A minibinder against the fimbrial subunit SMF-1

SMF-1 is the major subunit of a fimbria, a hair-like surface fibre, found in bacteria of the Pseudomonadota. The binder was a helical miniprotein of 63 residues. All structures and binding effects described here were predicted by computer, and none was measured.

Target sequence: MKKTLLTAALAIAGLASFASAHAADGTIEFTGNITANTCSINGGNGGENFTVALPTVSTKALETAGSTAGRTPFKIALNGCTTDQPVSVHFEGGPTVSQETGRLTVDAGGATKVELGLLNDSFGEIKAGAAIGQQNSQTVNLANGKADLDYFVEYHSLGGATAGAANSRVQYSISYQ

Starting binder: DINYREVLLAAGKSPEEIEEFRAENKREAARVLAELGGPDSEAVAEEFRRRLRELLARWVARP

The site spanned target strands and loops. The aromatic rings of Phe123 and Phe152 lay near an acidic group comprising Asp121, Asp148 and Asp150, with the loop stretch from Thr139 to Asn141 on one flank. Each mutant was made from the best design so far and compared with it.

The first mutant was p.Ala45Val, in the binder's third helix, where alanine only grazed target Arg71 and Phe123. With valine, the binder was predicted to hold the target less firmly. No reliable pose emerged. Branching close to the backbone may have been awkward here, though the contacts offered no explanation.

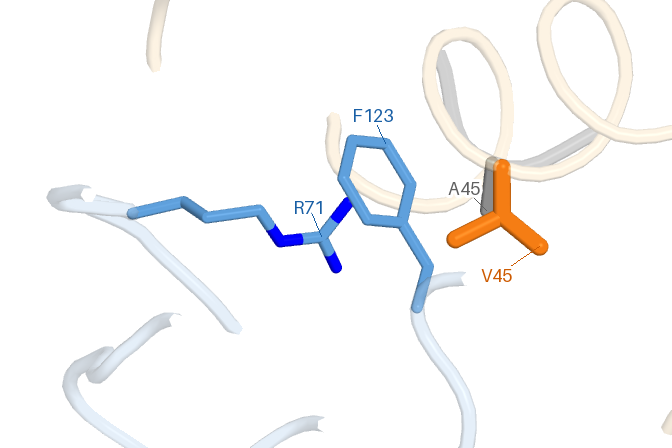
The p.Ala45Val swap near target Arg71 and Phe123, with the old side chain gray, the new one orange and target residues blue. Only one of the repeated predictions is pictured each time, with dashes for its possible hydrogen bonds; a bond that most other predictions lack is treated as absent in the text.

In the second helix, p.Ala29Arg replaced an alanine resting on target Phe123. Of the two designs, the better predicted binder was the mutant, which was carried forward. Arg29 lay against target Phe123 and Phe152, formed a salt bridge with Asp150 and hydrogen-bonded to the Asp121 backbone. Its long stem and charged tip probably suited this meeting of rings and acids. Elsewhere, binder Pro15 and Glu19 gained hydrogen bonds to target Asn141, while binder Arg22 lost its salt bridge to Asp150 and Asn25 its bond to Asp121.

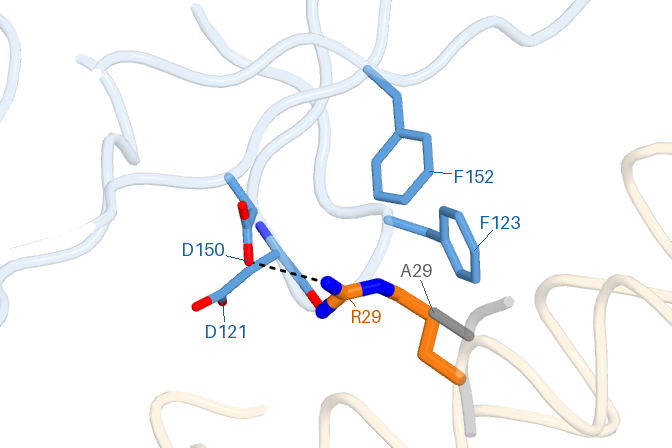
The p.Ala29Arg swap among target Asp121, Phe123, Asp150 and Phe152.

The swap p.Pro15Lys altered a second-helix residue whose backbone bonded to target Asn141. Predicted binding went down. Lysine kept that bond, and binder Asp40 gained one to the target Arg71 backbone, but binder Val44 lost contact with Phe123. Proline's rigidity may have helped to set the start of the helix.

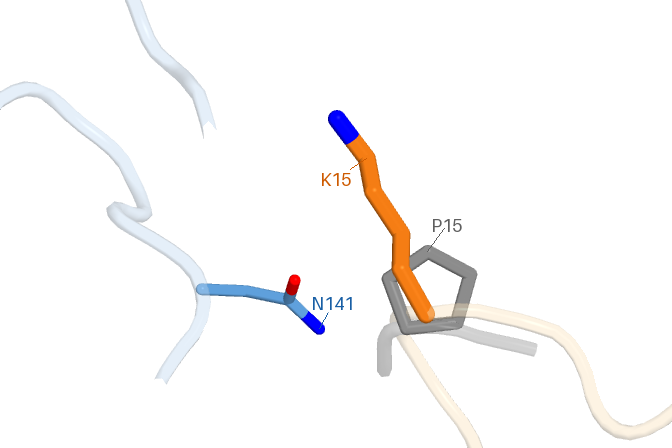
The p.Pro15Lys swap beside target Asn141.

Two second-helix swaps came together in p.Glu19Arg + p.Arg29Lys. Glu19 had packed against target Asn141 and bonded to its side chain and backbone, while Arg29 had joined the aromatic and acidic patches. The modelled interaction lost much of its strength. No dependable pose remained, and this mutant alone could not separate the charge reversal from the shortened basic side chain.

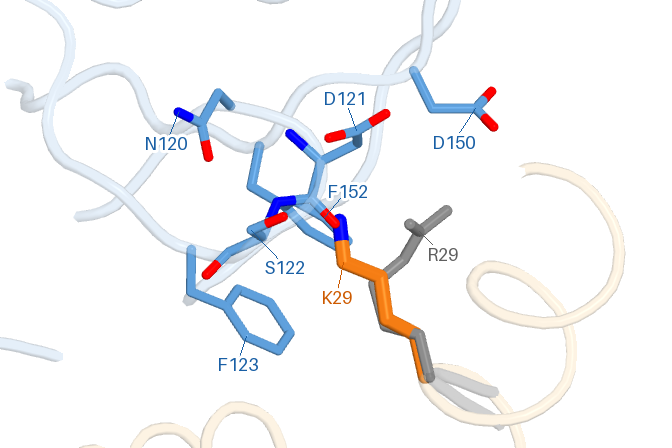
The p.Arg29Lys swap, overlaid on the earlier pose, near target Asp121, Phe123, Asp150 and Phe152.

With p.Arg29Trp, an aromatic ring system replaced the arginine touching target Asp121, Phe123, Asp150 and Phe152. The predicted interaction suffered badly, and the binder could not be placed with confidence. Tryptophan might seem a natural partner for phenylalanines, but it could not supply the salt bridge and was perhaps too broad.

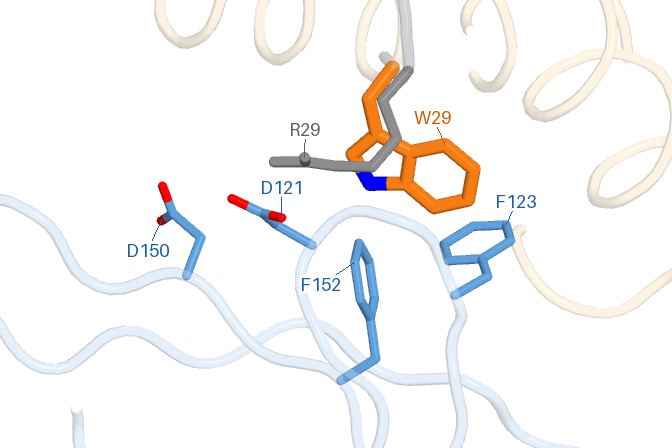
The p.Arg29Trp swap among target Asp121, Phe123, Asp150 and Phe152.

A turn earlier in the same helix, p.Lys26Gln neutralized a lysine paired with target Asp150. With glutamine, the binder was expected to hold the target far less firmly. Its pose became uncertain, suggesting that a polar but uncharged group could not stand in for this salt bridge.

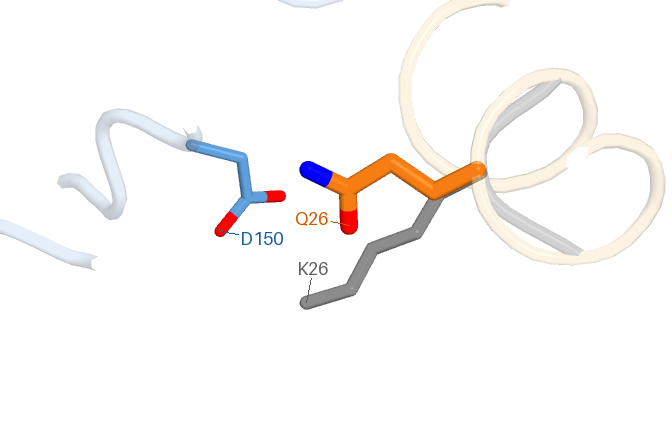
The p.Lys26Gln swap, overlaid on the earlier pose, facing target Asp150.

In the first helix, p.Tyr4Trp enlarged a residue that both packed against and hydrogen-bonded to target Asp121. The better predicted binder, by a wide margin, was the best design so far. The mutant had no trustworthy pose. Tryptophan lacks the hydroxyl at the tip of tyrosine and probably could not present its own donor to the aspartate in the same way.

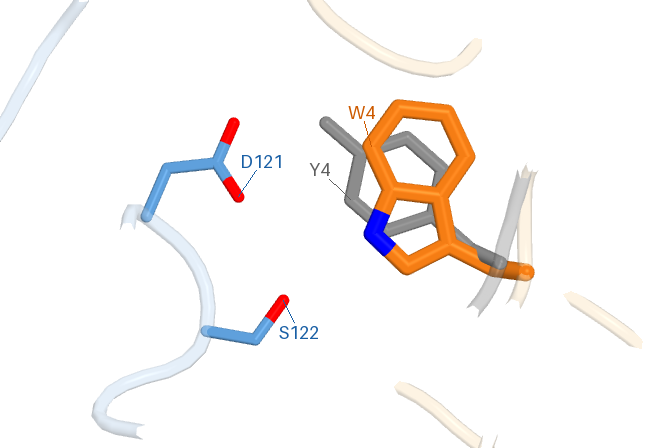
The p.Tyr4Trp swap, overlaid on the earlier pose, near target Asp121 and Ser122.

The swap p.Glu19Gln put an amide in place of the carboxylate bonded to target Asn141. Computed binding fell. Gln19 merely brushed target Ala143, and binder Pro15 also lost its bond to Asn141, although Lys26 gained a salt bridge with target Asp148. The carboxylate, a stronger hydrogen-bond acceptor, seemed the better anchor for this loop.

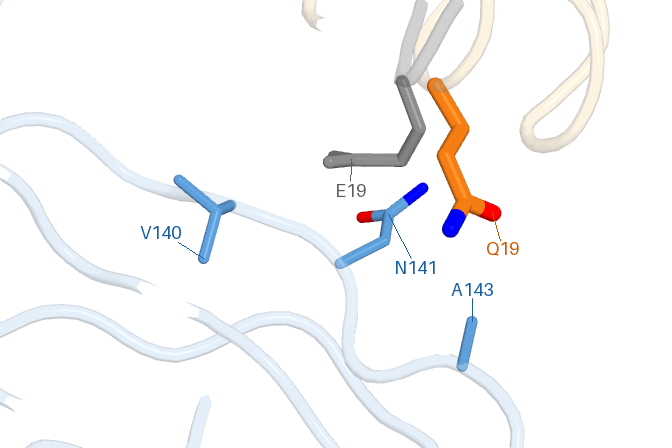
The p.Glu19Gln swap near target Val140, Asn141 and Ala143.

The mutant p.Arg22Met + p.Val44Phe changed the second and third helices. Arg22 had paired with target Asp121, packed against Val140 and bonded to the Asp148 backbone; Val44 had rested on Phe123. The predicted interaction was greatly weakened, and no convincing pose was found. Methionine could not reproduce arginine's polar bonds, but the added bulk at position 44 might also have contributed.

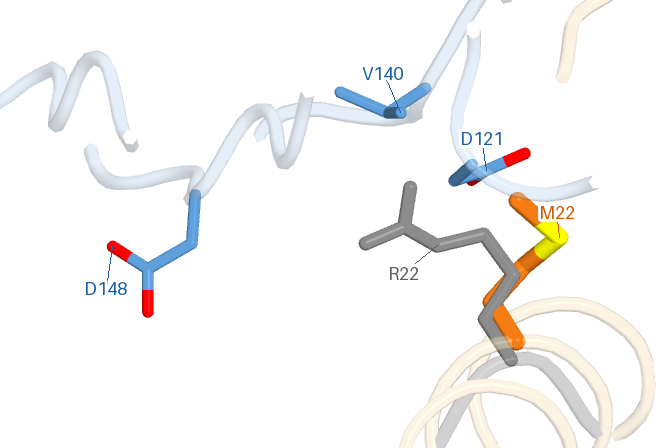
The p.Arg22Met swap, overlaid on the earlier pose, among target Asp121, Val140 and Asp148.

Next, p.Arg29Lys was made alone, keeping a positive charge where arginine met target Asp121, Phe123, Asp150 and Phe152. The modelled interaction suffered severely, leaving no reliable pose. This swap could therefore have accounted for the result of its pairing with p.Glu19Arg. Charge was evidently insufficient: arginine's flat guanidinium group can probably lie against rings while bonding in several directions, which lysine's amine cannot match.

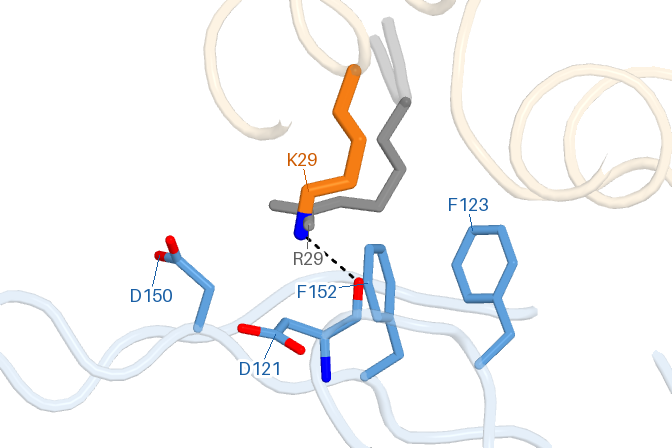
The p.Arg29Lys swap among target Asp121, Phe123, Asp150 and Phe152.

In the first helix, p.Arg5Phe replaced an arginine that touched target Thr139 and hydrogen-bonded to Asn141. With phenylalanine, the binder was predicted to hold the target far more firmly, and this became the best design so far. The ring packed against target Pro86, Thr139, Val140 and Asn141, suggesting that this patch rewarded nonpolar coverage more than a hydrogen bond. Binder Pro15 now packed against Asn141, and Arg49 bonded to the Phe123 backbone. The gain came despite the loss of Glu19's bond to the Asn141 side chain and Arg22's salt bridge with Asp121.

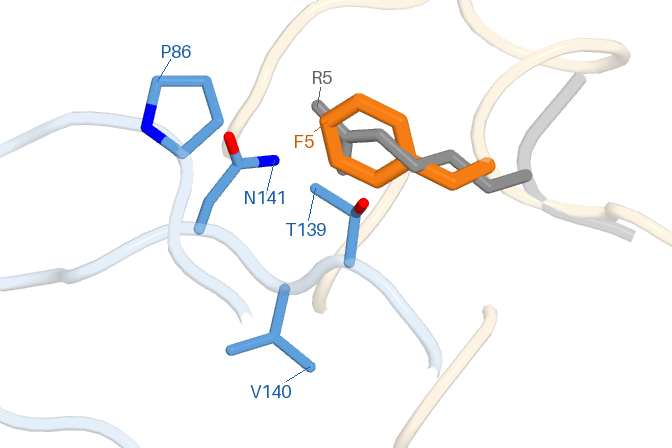
The p.Arg5Phe swap beside target Pro86, Thr139, Val140 and Asn141.

The swap p.Val44Tyr enlarged a third-helix residue resting on target Phe123. Neither design was clearly the better predicted binder, and valine was kept. Tyrosine touched the same ring and found no new partner. This tolerance hinted that Arg22 had mattered more in the earlier double swap, though both the aromatic residue and the background differed.

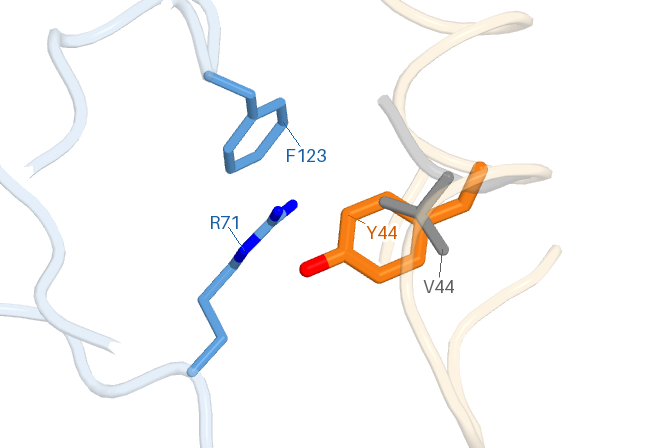
The p.Val44Tyr swap near target Arg71 and Phe123.

In p.Arg29Lys + p.Arg49Thr, the arginine spanning the target's rings and acids was exchanged along with the third-helix arginine bonded to the Phe123 backbone. Predicted binding dropped sharply, and the pose was uncertain. Lysine at position 29 had already been very costly alone, so little could be learned about threonine at 49.

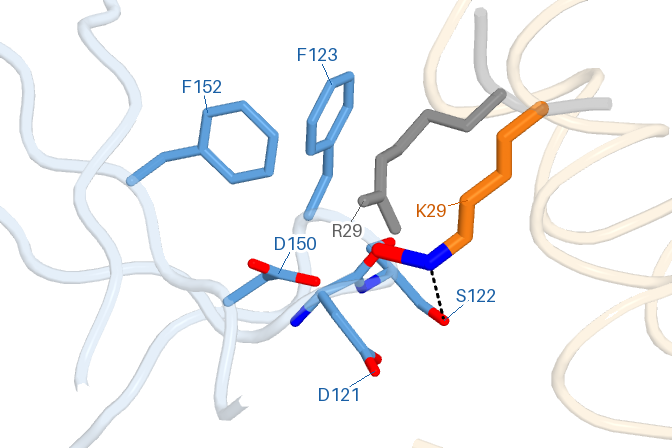
The p.Arg29Lys swap near target Asp121, Ser122, Phe123, Asp150 and Phe152.

The swap p.Phe48Leu trimmed a third-helix side chain lying against target Ser122 and Phe123. The computed interaction lost a great deal of strength, with no credible placement of the binder. Leucine is also hydrophobic, so the size and flat face of the ring were probably what counted.

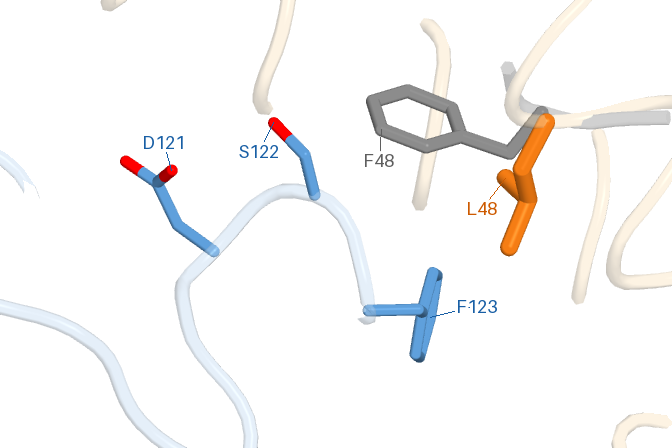
The p.Phe48Leu swap, overlaid on the earlier pose, near target Asp121, Ser122 and Phe123.

The mutant p.Leu33Met + p.Ala45Pro changed two neighbours of target Phe123. By this stage Leu33, in the second helix, scarcely reached the ring, whereas Ala45 packed against it. The predicted interaction benefited, and both swaps were carried forward. Met33 reached target Phe152, Pro45 lay against Arg71 and Phe123, and binder Pro39 met target Pro73. Flexible methionine and compact proline may have fitted this surface more closely, proline perhaps being tolerable so early in its helix. Neither swap was tested alone, so the credit could not be divided.

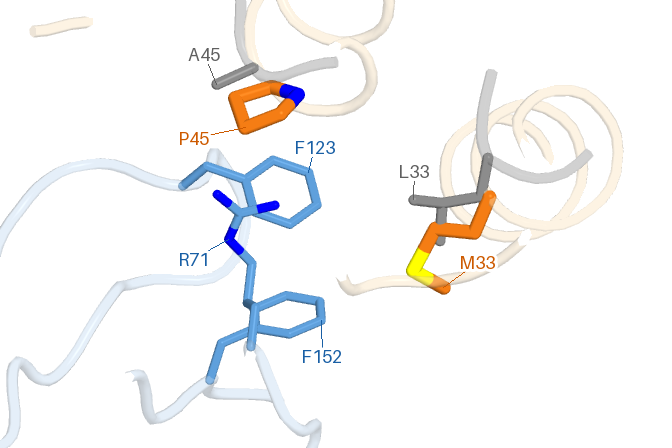
The p.Leu33Met and p.Ala45Pro swaps near target Arg71, Phe123 and Phe152.

In p.Lys26Arg + p.Arg49Glu, the old lysine had paired with target Asp150, and the old arginine had bonded to the backbone of Ser122 and Phe123. With these swaps, the binder was expected to hold the target much less firmly. No secure pose emerged. Glutamate cannot donate hydrogen bonds to backbone carbonyls and would add negative charge near an acidic site, but the larger arginine at 26 might also have fitted poorly.

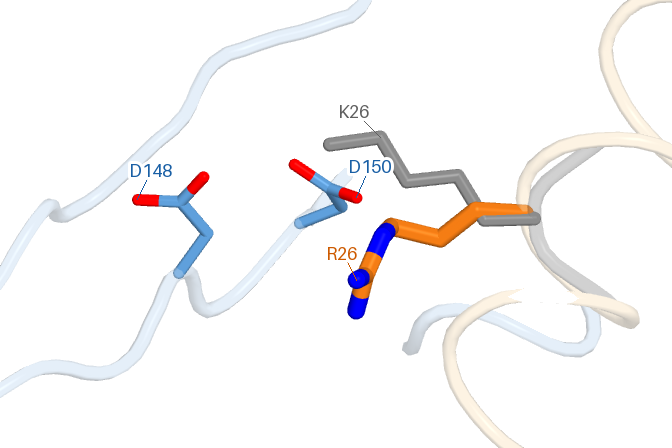
The p.Lys26Arg swap, overlaid on the earlier pose, near target Asp148 and Asp150.

The mutant p.Phe5Asn + p.Pro39Leu altered the ring covering target Pro86 and Thr139 to Asn141, together with a loop proline that touched Pro73 and bonded through its backbone to Arg71. Of the two designs, the best so far was much the better predicted binder. Asn5 touched Thr139 and bonded to Asn141, much as the original arginine had. Leu39 kept the backbone bond and packed against target Arg71, Pro73, Phe123 and Phe152, while binder Asp40 left Gly70. Uncovering Pro86 and Val140 was the likelier cost, although a looser binder loop could have contributed.

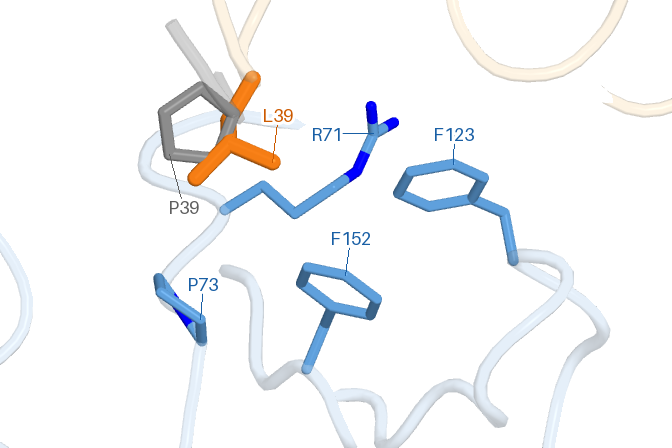
The p.Pro39Leu swap among target Arg71, Pro73, Phe123 and Phe152.

The swap p.Ile18Val shortened a second-helix residue in only glancing contact with target Asn141. Predicted binding was essentially flat, and isoleucine stayed. Valine made the same marginal contact, as might be expected at the edge of an interface.

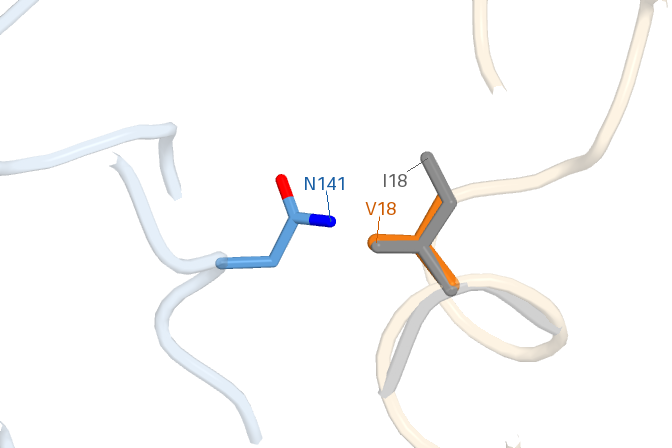
The p.Ile18Val swap near target Asn141.

In the binder's loop, p.Asp40Tyr replaced an aspartate lying against target Gly70. The modelled interaction lost strength. Tyrosine spread over target Pro55, Gly70 and Arg71, and binder Asp1 gained a bond to Asn136, but binder Pro39 came away from Pro73. The larger residue may have displaced the loop, so that broader contact did not mean a better fit.

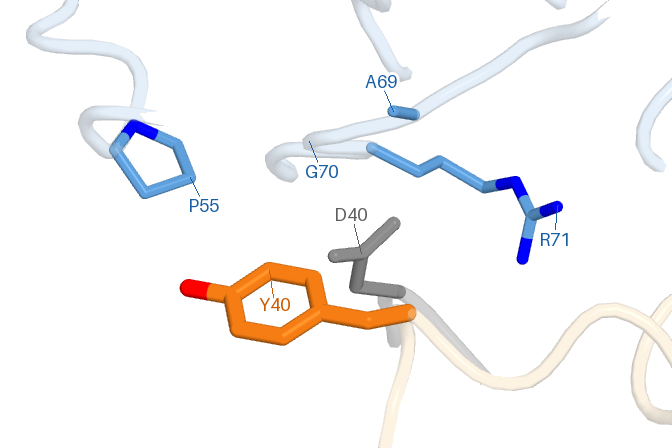
The p.Asp40Tyr swap near target Pro55, Ala69, Gly70 and Arg71.

The best design overall carried p.Arg5Phe + p.Ala29Arg + p.Leu33Met + p.Ala45Pro. Its interface was modelled with confidence, and its predicted binding was far better than that of the starting design.

Final binder: DINYFEVLLAAGKSPEEIEEFRAENKRERARVMAELGGPDSEAVPEEFRRRLRELLARWVARP

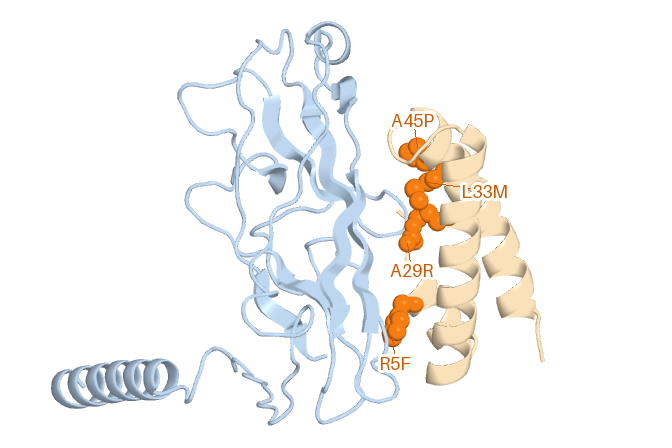
The final complex, with the target pale blue, the binder pale orange and side chains that differ from the start as orange spheres.

For this target, the predictions favored arginine at binder position 29, reaching target Asp121 and Asp150 across Phe123 and Phe152, and lysine at 26, paired with Asp150. They favored phenylalanine at 5 over target Pro86 and Val140, phenylalanine at 48 against Ser122 and Phe123, and tyrosine at 4 beside Asp121. Binder Pro15 and Glu19 suited the Asn141 loop, and Met33 and Pro45 were favored as a pair. Binder Arg22 and Arg49, both bonded to target backbone, appeared worth keeping, though neither was changed alone.

Positions 18 and 44 tolerated the single swaps tried. The predictions weighed against neutralizing Lys26 or Glu19, placing valine at 45 or tyrosine at 40, and returning a polar residue to position 5. They also discouraged seemingly similar replacements at the main contacts: lysine for Arg29, tryptophan for Tyr4 and leucine for Phe48.